# Nanobody design against a Corallincola STAS/SEC14 domain-containing protein

This site on a STAS/SEC14 domain-containing protein from Corallincola poses a problem of mixed chemistry. Histidines and charged side chains lie among nonpolar ones across helices, strands and loops, so a binder has to cover the greasy patches without leaving polar groups buried and unpaired.

Target sequence, possibly one domain of the protein: MREHGEFSLTRQGRLLRFRVKGALNLQTVQHSFDAFKQLVAQLGGQTWCCVSDIREWELFTPECLVLAQEINLWCHANGLTHEAVIVSHALMESISKKARPEEHLVATRYFTNEFDANAWLAEANCACSDQTECCAVGG

Starting nanobody: QVQLQESGGGLVQPGGSLRLSCAASGSVSSIFRMGWYRQPPGKQREWVATITSKGRTYYADSVKGRFAISRDNAKNTVYLQMNDLKPEDTAVYYCNAVTDRSSSWGQGTQVTVSS

The predicted pose of the binder on its target:
């Protein structure tokens, strides 16, 4: 089965950066899940934060939505605390919320640009380069 | 800023019960969720249970039906009732609280289930 759509996922300390482009099929969504598992395993049980840039995302099928919901529950269970979601318009925010059906499980905020998303995550102590320096910020 | 203090750990025989407590202080009104994690000997910390500010509860498969998480809002305290304990439940148990500004951990409490 050929993959459709693209993603990238990188980790800088406790911050993961996820970008999505195009219309994702189930194979591509599954590969993104495998990538999250690999990077989160590197955290050794620490909590983490995520920037999810979906501005170039072109929706996916209902079965992909179910898998995305499973991935979001997995993320919470594996230490996700704060997520900044970057969207191009309000419709994408509404659709993105369907993948995150559990209210108050992760501190999630929506932004239209990367600068504001990064500023919020820094305020939430998510931009730390290592644990000692990040934990020195007063809250 | 949220401070957490766990209590209630100890040594128990298989099949026994313990109740862990986690008292939260500081900026407690901003907490989105509280939960319990555990670190078994020689293993990474793993998730056990979560309770949200709306009272929804979630459990790891390994503890469903045996453990129950609950909250007393008047005391800002979260509990983990652990029943039918097994040697595999031996771990340091950590309380965690998440706000929009931070994630906080307690110091941990040891639970030992002797076989």
């Amino acid at each position: 089965m050929r993959e459709h759509g693209e993603f990238s996922l990188t980790r800088q300390g406790r911050l993961l950066r996820f970008r999505v482009k195009g219309a994702l099929n189930l194979q591509t969504v599954q590969h993104s899940f495998d990538a999250f598992k690999q990077l989160v395993a590197q955290l050794g049980g620490q909590t983490w934060c995520c920037v999810s840039d979906i501005r170039e995302w072109e929706l996916f099928t209902p079965e992909c939505l179910v898998l995305a919901q499973e991935i979001n529950l997995w993320c919470h269970a594996n230490g996700l605390t704060h997520e900044a979601v970057i969207v191009s318009h309000a419709l994408m925010e509404s659709i993105s919320k369907k993948a995150r059906p559990e209210e108050h499980l992760v501190a999630t905020r929506y932004f239209t640009n990367e600068f504001d998303a990064n500023a919020w995550l820094a305020e939430a102590n998510c931009a730390c380069s290592d644990q000692t320096e990040c934990c020195a910020v007063g809250g | 800023q949220v401070q957490l203090q766990e209590s209630g750990g100890g040594l128990v025989q298989p099949g026994g019960s313990l109740r862990l407590s986690c008292a939260a202080s500081g900026s407690v009104s901003s907490i989105f969720r509280m939960g319990w994690y555990r670190q078994p000997p020689g293993k990474q910390r793993e998730w056990v249970a979560t309770i949200t500010s709306k009272g929804r509860t979630y459990y790891a498969d390994s503890v469903k039906g045996r453990f129950a998480i609950s909250r007393d809002n008047a005391k800002n305290t979260v509990y983990l009732q652990m029943n039918d304990l097994k040697p595999e439940d031996t771990a340091v148990y950590y309380c965690n609280a998440v706000t929009d500004r931070s994630s906080s951990w307690g110091q941990g409490t040891q639970v030992t289930v002797s076989s």

All structures and binding outcomes here are predicted, not measured. Numbering runs sequentially along each chain and follows no antibody scheme. Each design is compared with its parent, the best design so far.

## T to S at position 50, R to Y at position 101

The binder's T50, in CDR2, rests against target H76 and hydrogen-bonds to it, while R101 in CDR3 only grazes the target. In the modelled complex, this variant binds less favorably than the parent.

Y101 hydrogen-bonds to target R109 and meets W120 and E123, but S50 has no lasting contact. Losing H76 may outweigh those gains, though the changes cannot be separated. Neither is kept.

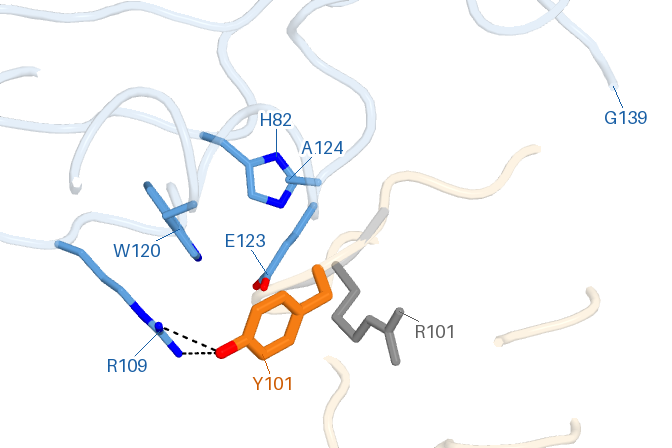
R to Y at position 101 near target R109, W120 and E123, with the old side chain gray, the new one orange and target residues blue. Only one of the repeated predictions is pictured each time, with dashes for its possible hydrogen bonds; the discussion ignores those that don't recur across predictions.

## F to Y at position 32, D to N at position 100

F32 in CDR1 lies against target A107, and D100 in CDR3 forms a salt bridge with target R109. The prediction marks this pair as strongly affinity-reducing.

No reliable binding pose emerges, and the parent stays. Adding a hydroxyl at a nonpolar contact and neutralizing the acid are both plausible costs.

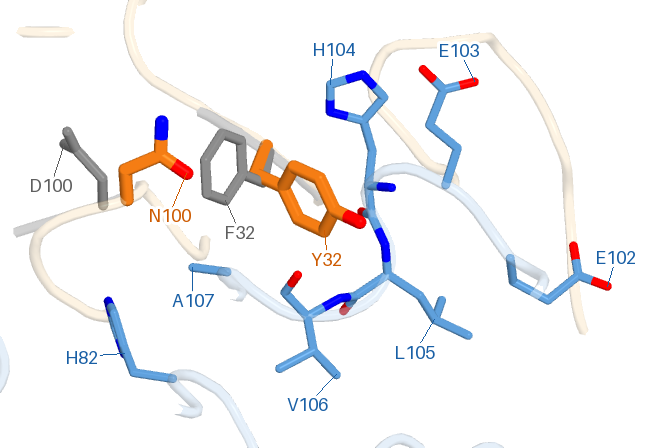
F to Y at position 32 and D to N at position 100, laid onto the parent's pose near target H82, H104 and A107.

## T to L at position 99, S to H at position 102

In CDR3, T99 makes a backbone hydrogen bond to target H82, and S102 brushes target H82 and A124. Computed binding is weaker with these changes.

Both new residues make backbone bonds to H82, but target H76 loses its packing with binder W47 and its hydrogen bond with T50. The altered loop may shift how the nanobody sits. The parent stays.

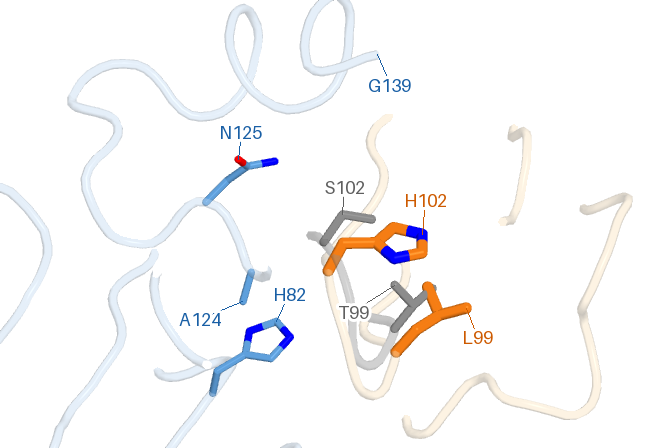
T to L at position 99 and S to H at position 102, near target H82, A124 and N125.

## K to I at position 54, T to V at position 99

K54 in CDR2 leans on target H104, and T99 bonds through its backbone to target H82. These substitutions are predicted to reduce affinity greatly.

The design finds no dependable pose and is dropped. Both changes remove polar groups, but there are no contacts to show which matters.

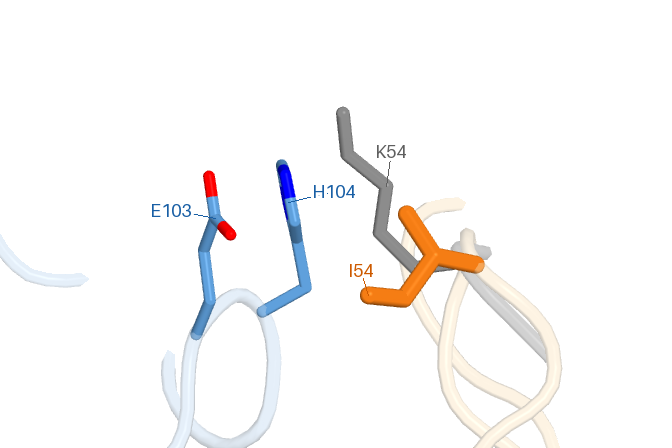
K to I at position 54, laid onto the parent's pose near target E103 and H104.

## R to N at position 33, K to W at position 54

R33 in CDR1 lies against target H76 and L105 and hydrogen-bonds to the backbone of L80 and L105. Binder K54 touches target H104. In the modelled complex, the variant binds less favorably than the parent.

N33 bonds to the backbone of target H104 and L105, while binder W54 and S53 gain hydrogen bonds to H104. These apparently do not replace arginine's reach to H76 and L80, and the parent stays.

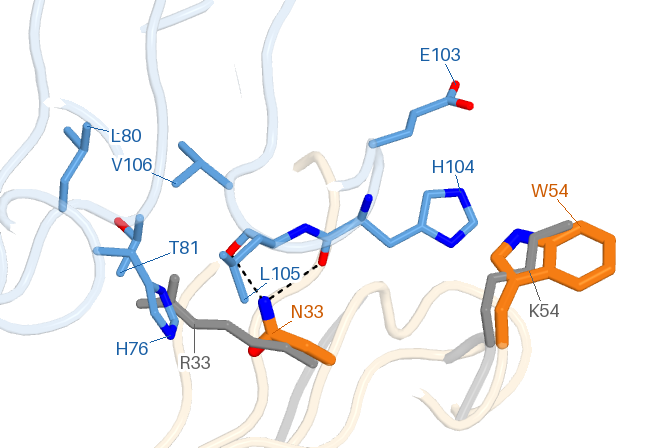
R to N at position 33 and K to W at position 54, near target H76, L80, H104 and L105.

## R to Y at position 33, T to S at position 50

Binder R33 and T50 both contact target H76. The pair is predicted to be strongly affinity-reducing.

The design has no credible pose and is set aside. Disturbing both partners of H76 at once may be responsible.

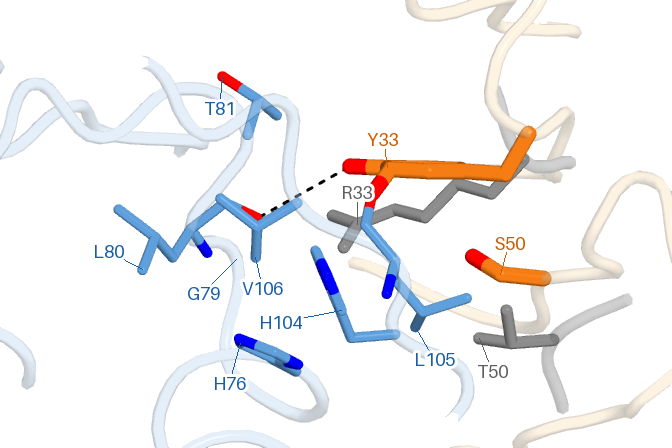
R to Y at position 33 and T to S at position 50, near target H76, L80 and L105.

## R to K at position 33, Y to W at position 58

R33 reaches the target backbone at L80 and L105. Y58 in CDR2 covers target E102 and L105 and hydrogen-bonds to E102. Computed binding is weaker.

Both new residues keep only L105, and binder W47 and T50 loosen their hold on target H76. Lysine probably cannot bridge as arginine's branched tip does, and tryptophan lacks the hydroxyl for E102. Neither is kept.

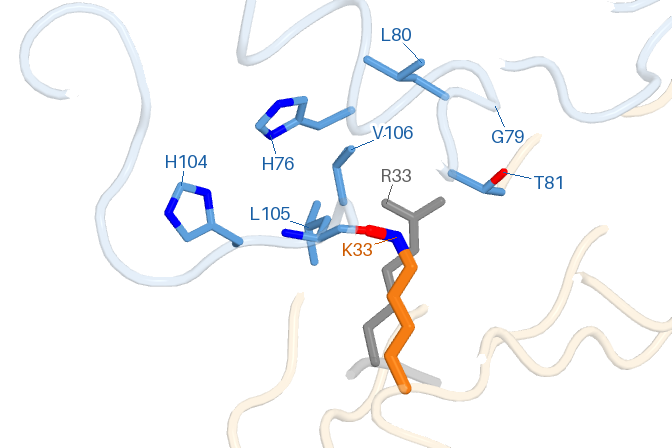
R to K at position 33, near target H76, L80 and L105.

## S to Y at position 103

S103 in CDR3 sits against target T81. This substitution is expected to reduce affinity sharply.

No trustworthy pose results, suggesting too little room for an aromatic ring. The parent stays.

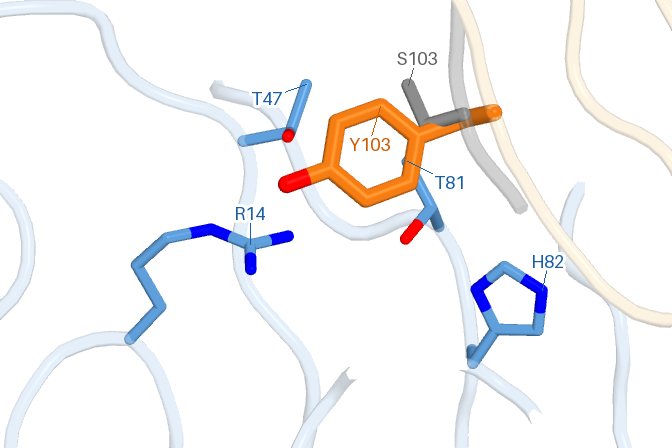
S to Y at position 103, laid onto the parent's pose near target T47, T81 and H82.

## F to H at position 32, S to H at position 102

F32 contacts target A107, while S102 only skims the target. In the modelled complex, the variant binds far less favorably than the parent.

Its placement is uncertain, and it is dropped. Histidine may be too polar beside A107, but the change at 102 also appeared in an earlier unfavorable design.

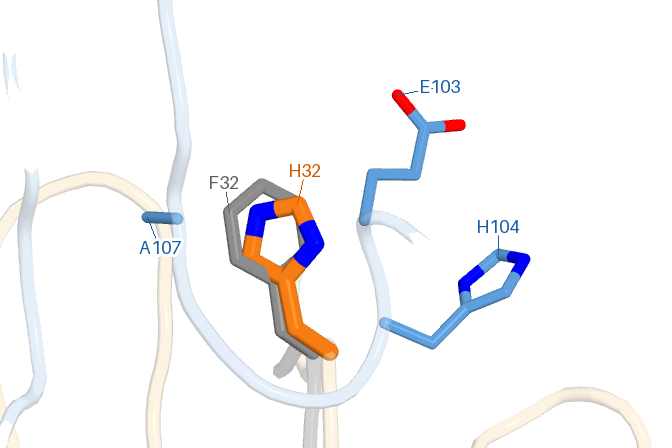
F to H at position 32, near target E103, H104 and A107.

## V to F at position 98

V98 in CDR3 nestles against target T81. The prediction classes this change as strongly affinity-reducing.

There is no reliable pose to inspect, but phenylalanine likely overfills a space that suits valine. V98 is retained.

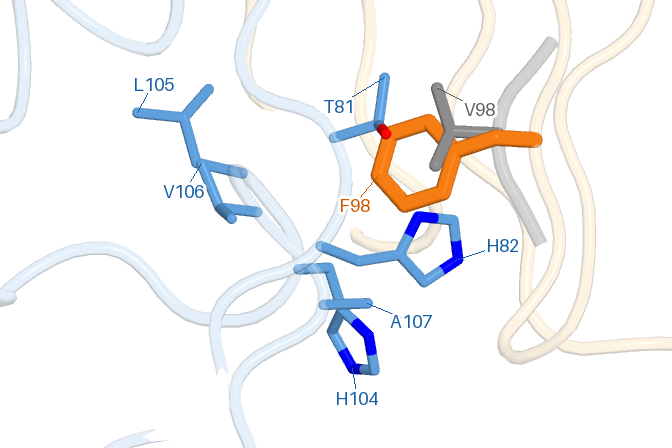
V to F at position 98, near target T81, H82 and L105.

## M to T at position 34, D to E at position 100

M34 in CDR1 has no lasting target contact, and D100 pairs with target R109. Computed binding is tighter.

E100 keeps the salt bridge, lies against target R109 and W120, and adds a backbone hydrogen bond to H82. Binder S53 gains a bond to target H104. Glutamate's extra methylene plausibly improves reach while preserving charge, although T34, still without steady contact, could help indirectly. Both changes enter the new parent.

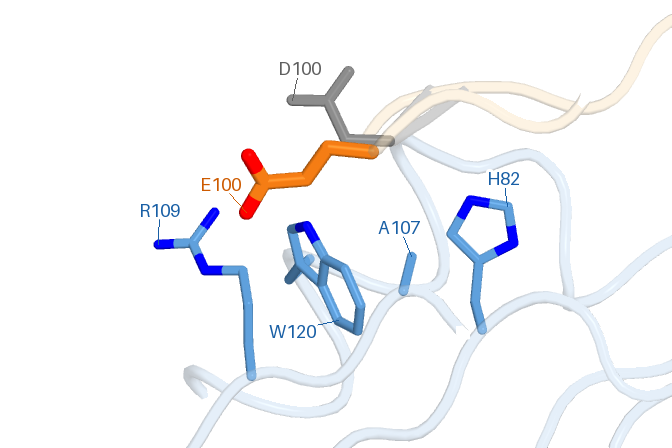
D to E at position 100, near target H82, R109 and W120.

## Y to A at position 58, R to N at position 101

Y58 engages target E102 and L105, and in this parent R101 forms a salt bridge with target E123. The substitutions are predicted to reduce affinity greatly.

A58 loses those contacts, and N101 merely rests on E123. Binder S53 loses its bond to target H104, though R33 gains one to target H76. Giving up both a ring and a charge pair probably explains the drop. The parent stays.

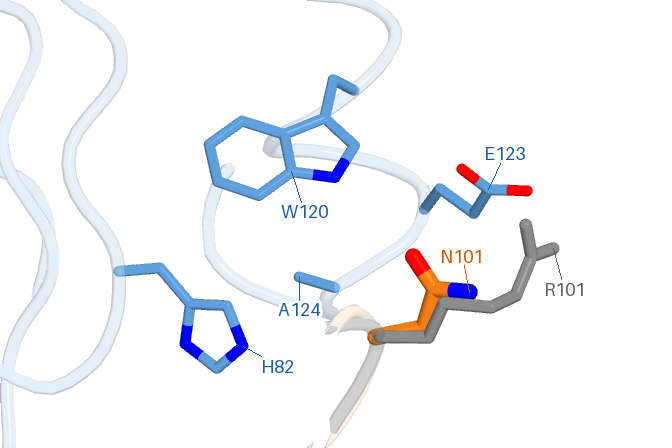
R to N at position 101, near target W120, E123 and A124.

## S to D at position 53, R to K at position 101

S53 in CDR2 hydrogen-bonds to target H104, and R101 pairs with target E123. In the modelled complex, the variant binds about as favorably as the parent.

Both interactions disappear, as does the packing of E100 against target R109, so the contacts do not explain the tie. These interactions may be dispensable, which would point to Y58 as the larger loss in the previous design. The parent stays.

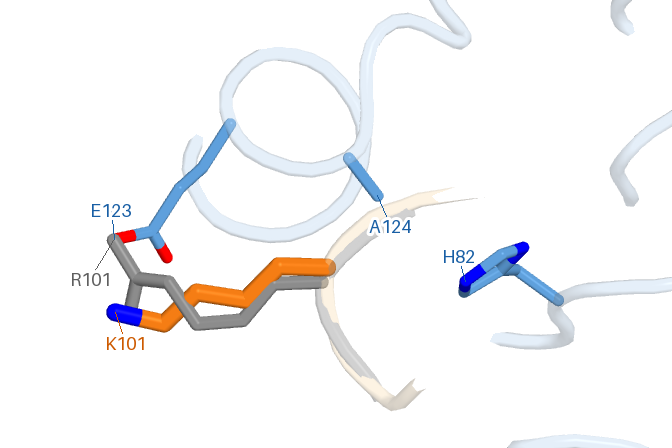
R to K at position 101, near target H82, E123 and A124.

## R to I at position 33, S to Y at position 103

R33 spans target H76, L80, T81 and L105, and binder S103 also touches T81. The predicted effect is strongly affinity-reducing.

No convincing pose remains, and neither change is kept. Isoleucine cannot supply arginine's hydrogen bonds, but tyrosine at 103 was already damaging alone.

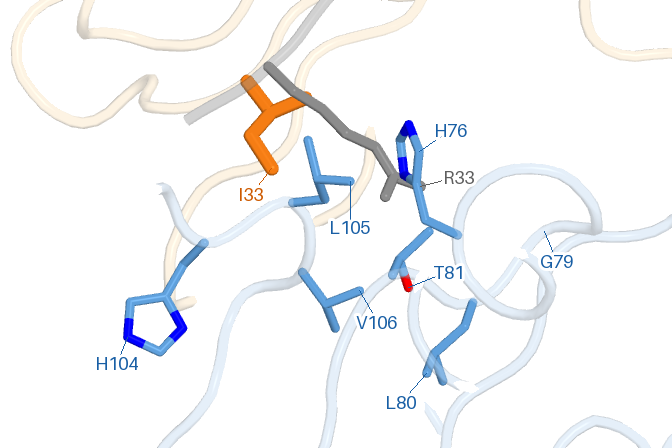
R to I at position 33, near target H76, L80, T81 and L105.

## F to L at position 32

In this parent, F32 lies against target H104, V106 and A107. Computed binding is tighter with leucine.

L32 keeps H104 and A107, while packing lapses between binder K54 and target H104 and between binder E100 and target R109. The contacts alone do not explain the gain, but a smaller, still nonpolar side chain may fit more easily. This design becomes the parent.

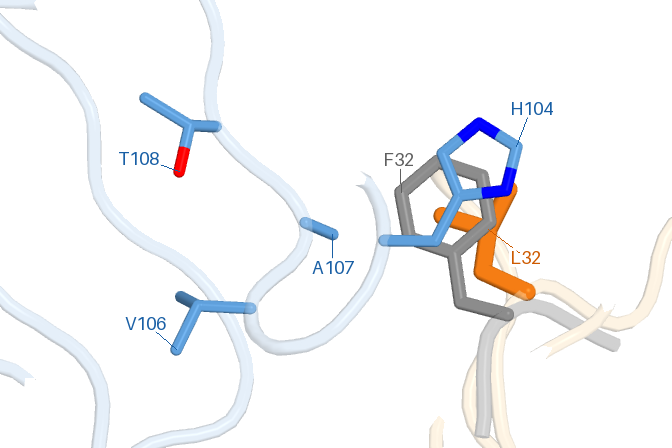
F to L at position 32, near target H104, V106 and A107.

## K to H at position 54, S to N at position 103

K54 now forms a salt bridge with target E103, and binder S103 only brushes target T47, T81 and H82. These substitutions are predicted to enhance affinity.

H54 hydrogen-bonds to target E103 and rests on H104, N103 hydrogen-bonds to target T47, and E100 regains its packing with target R109. Medium-sized polar groups seem to suit these spots, though neither change can be credited alone. Both are carried forward.

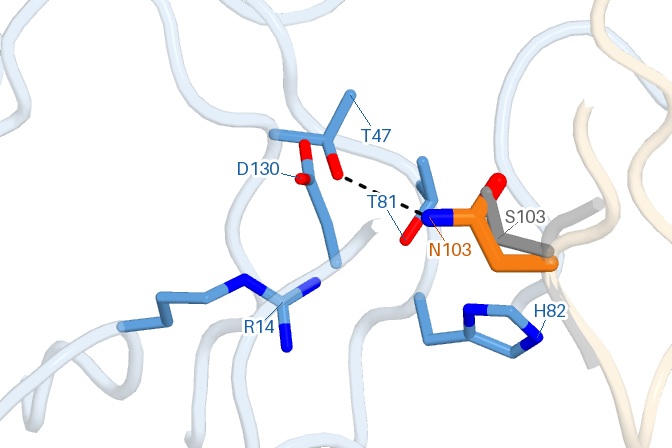
S to N at position 103, near target T47, T81 and H82.

## T to L at position 50

T50 still presses against target H76 and hydrogen-bonds to it. In the modelled complex, the leucine variant binds far less favorably than the parent.

L50 scarcely meets the target, and packing is lost between R33 and target H76 and between Y58 and target E102. Leucine lacks the hydroxyl, and its bulk probably unsettles its neighbors. T50 is retained.

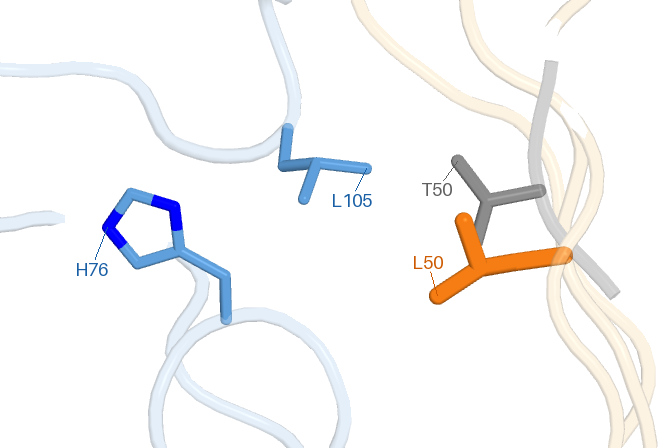
T to L at position 50, near target H76 and L105.

## R to N at position 56, T to N at position 99

R56 in CDR2 forms a salt bridge with target E102, and T99 makes its backbone bond to target H82. The prediction marks this pair as strongly affinity-reducing.

The design cannot be placed reliably and is dropped. The lost charge, an altered CDR3 shape or both could be responsible.

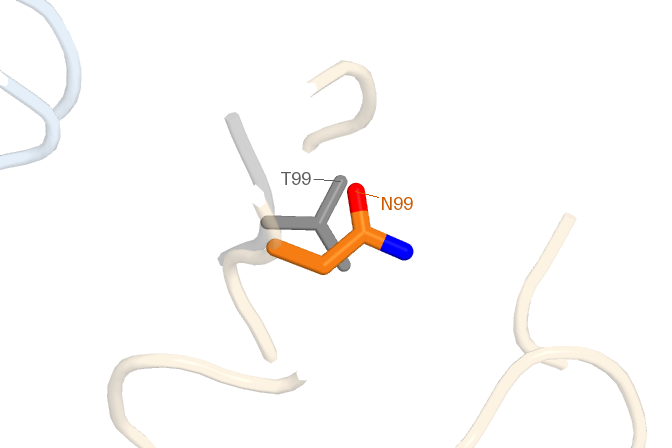
T to N at position 99, laid onto the parent's pose, with no target residue close enough to draw.

## The final design and what the target favors

The best design overall is: QVQLQESGGGLVQPGGSLRLSCAASGSVSSILRTGWYRQPPGKQREWVATITSHGRTYYADSVKGRFAISRDNAKNTVYLQMNDLKPEDTAVYYCNAVTERSNSWGQGTQVTVSS

It carries F to L at position 32, M to T at 34, K to H at 54, D to E at 100 and S to N at 103. It is predicted to bind far better than the starting nanobody, with a confidently modelled interface.

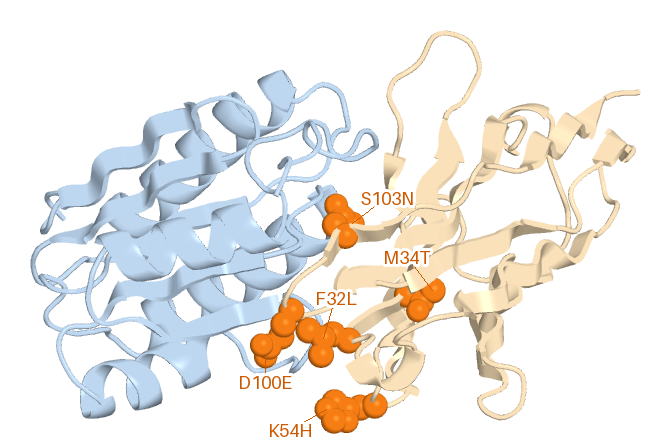
The final complex, with the target pale blue, the binder pale orange and the side chains that differ from the start as orange spheres.

The predictions favor preserving the binder's grip around target H76 and L105. That means arginine at 33 to reach the target backbone, threonine at 50 to pack and hydrogen-bond at H76, and framework W47 alongside. Tyrosine at 58 and arginine at 56 suit target E102. Of these positions, only 50 was changed alone.

In CDR3, they favor compact valine at 98 against target T81, threonine at 99 beside target H82, and glutamate at 100 for target R109. Leucine at 32 is preferred against target A107, the only gain traced to a single change. Histidine at 54 and asparagine at 103 are favored together as hydrogen-bonding partners for target E103 and T47. Binder positions 53 and 101 appear more tolerant.

The predictions argue against aromatic rings at 98 and 103 and against leucine at 50. Less directly, they discourage polar rings at 32, replacing R33 or T99, stripping the ring from 58, and neutralizing 56 or 100. They favor modest adjustments of size and reach that leave the contacts around target H76 intact.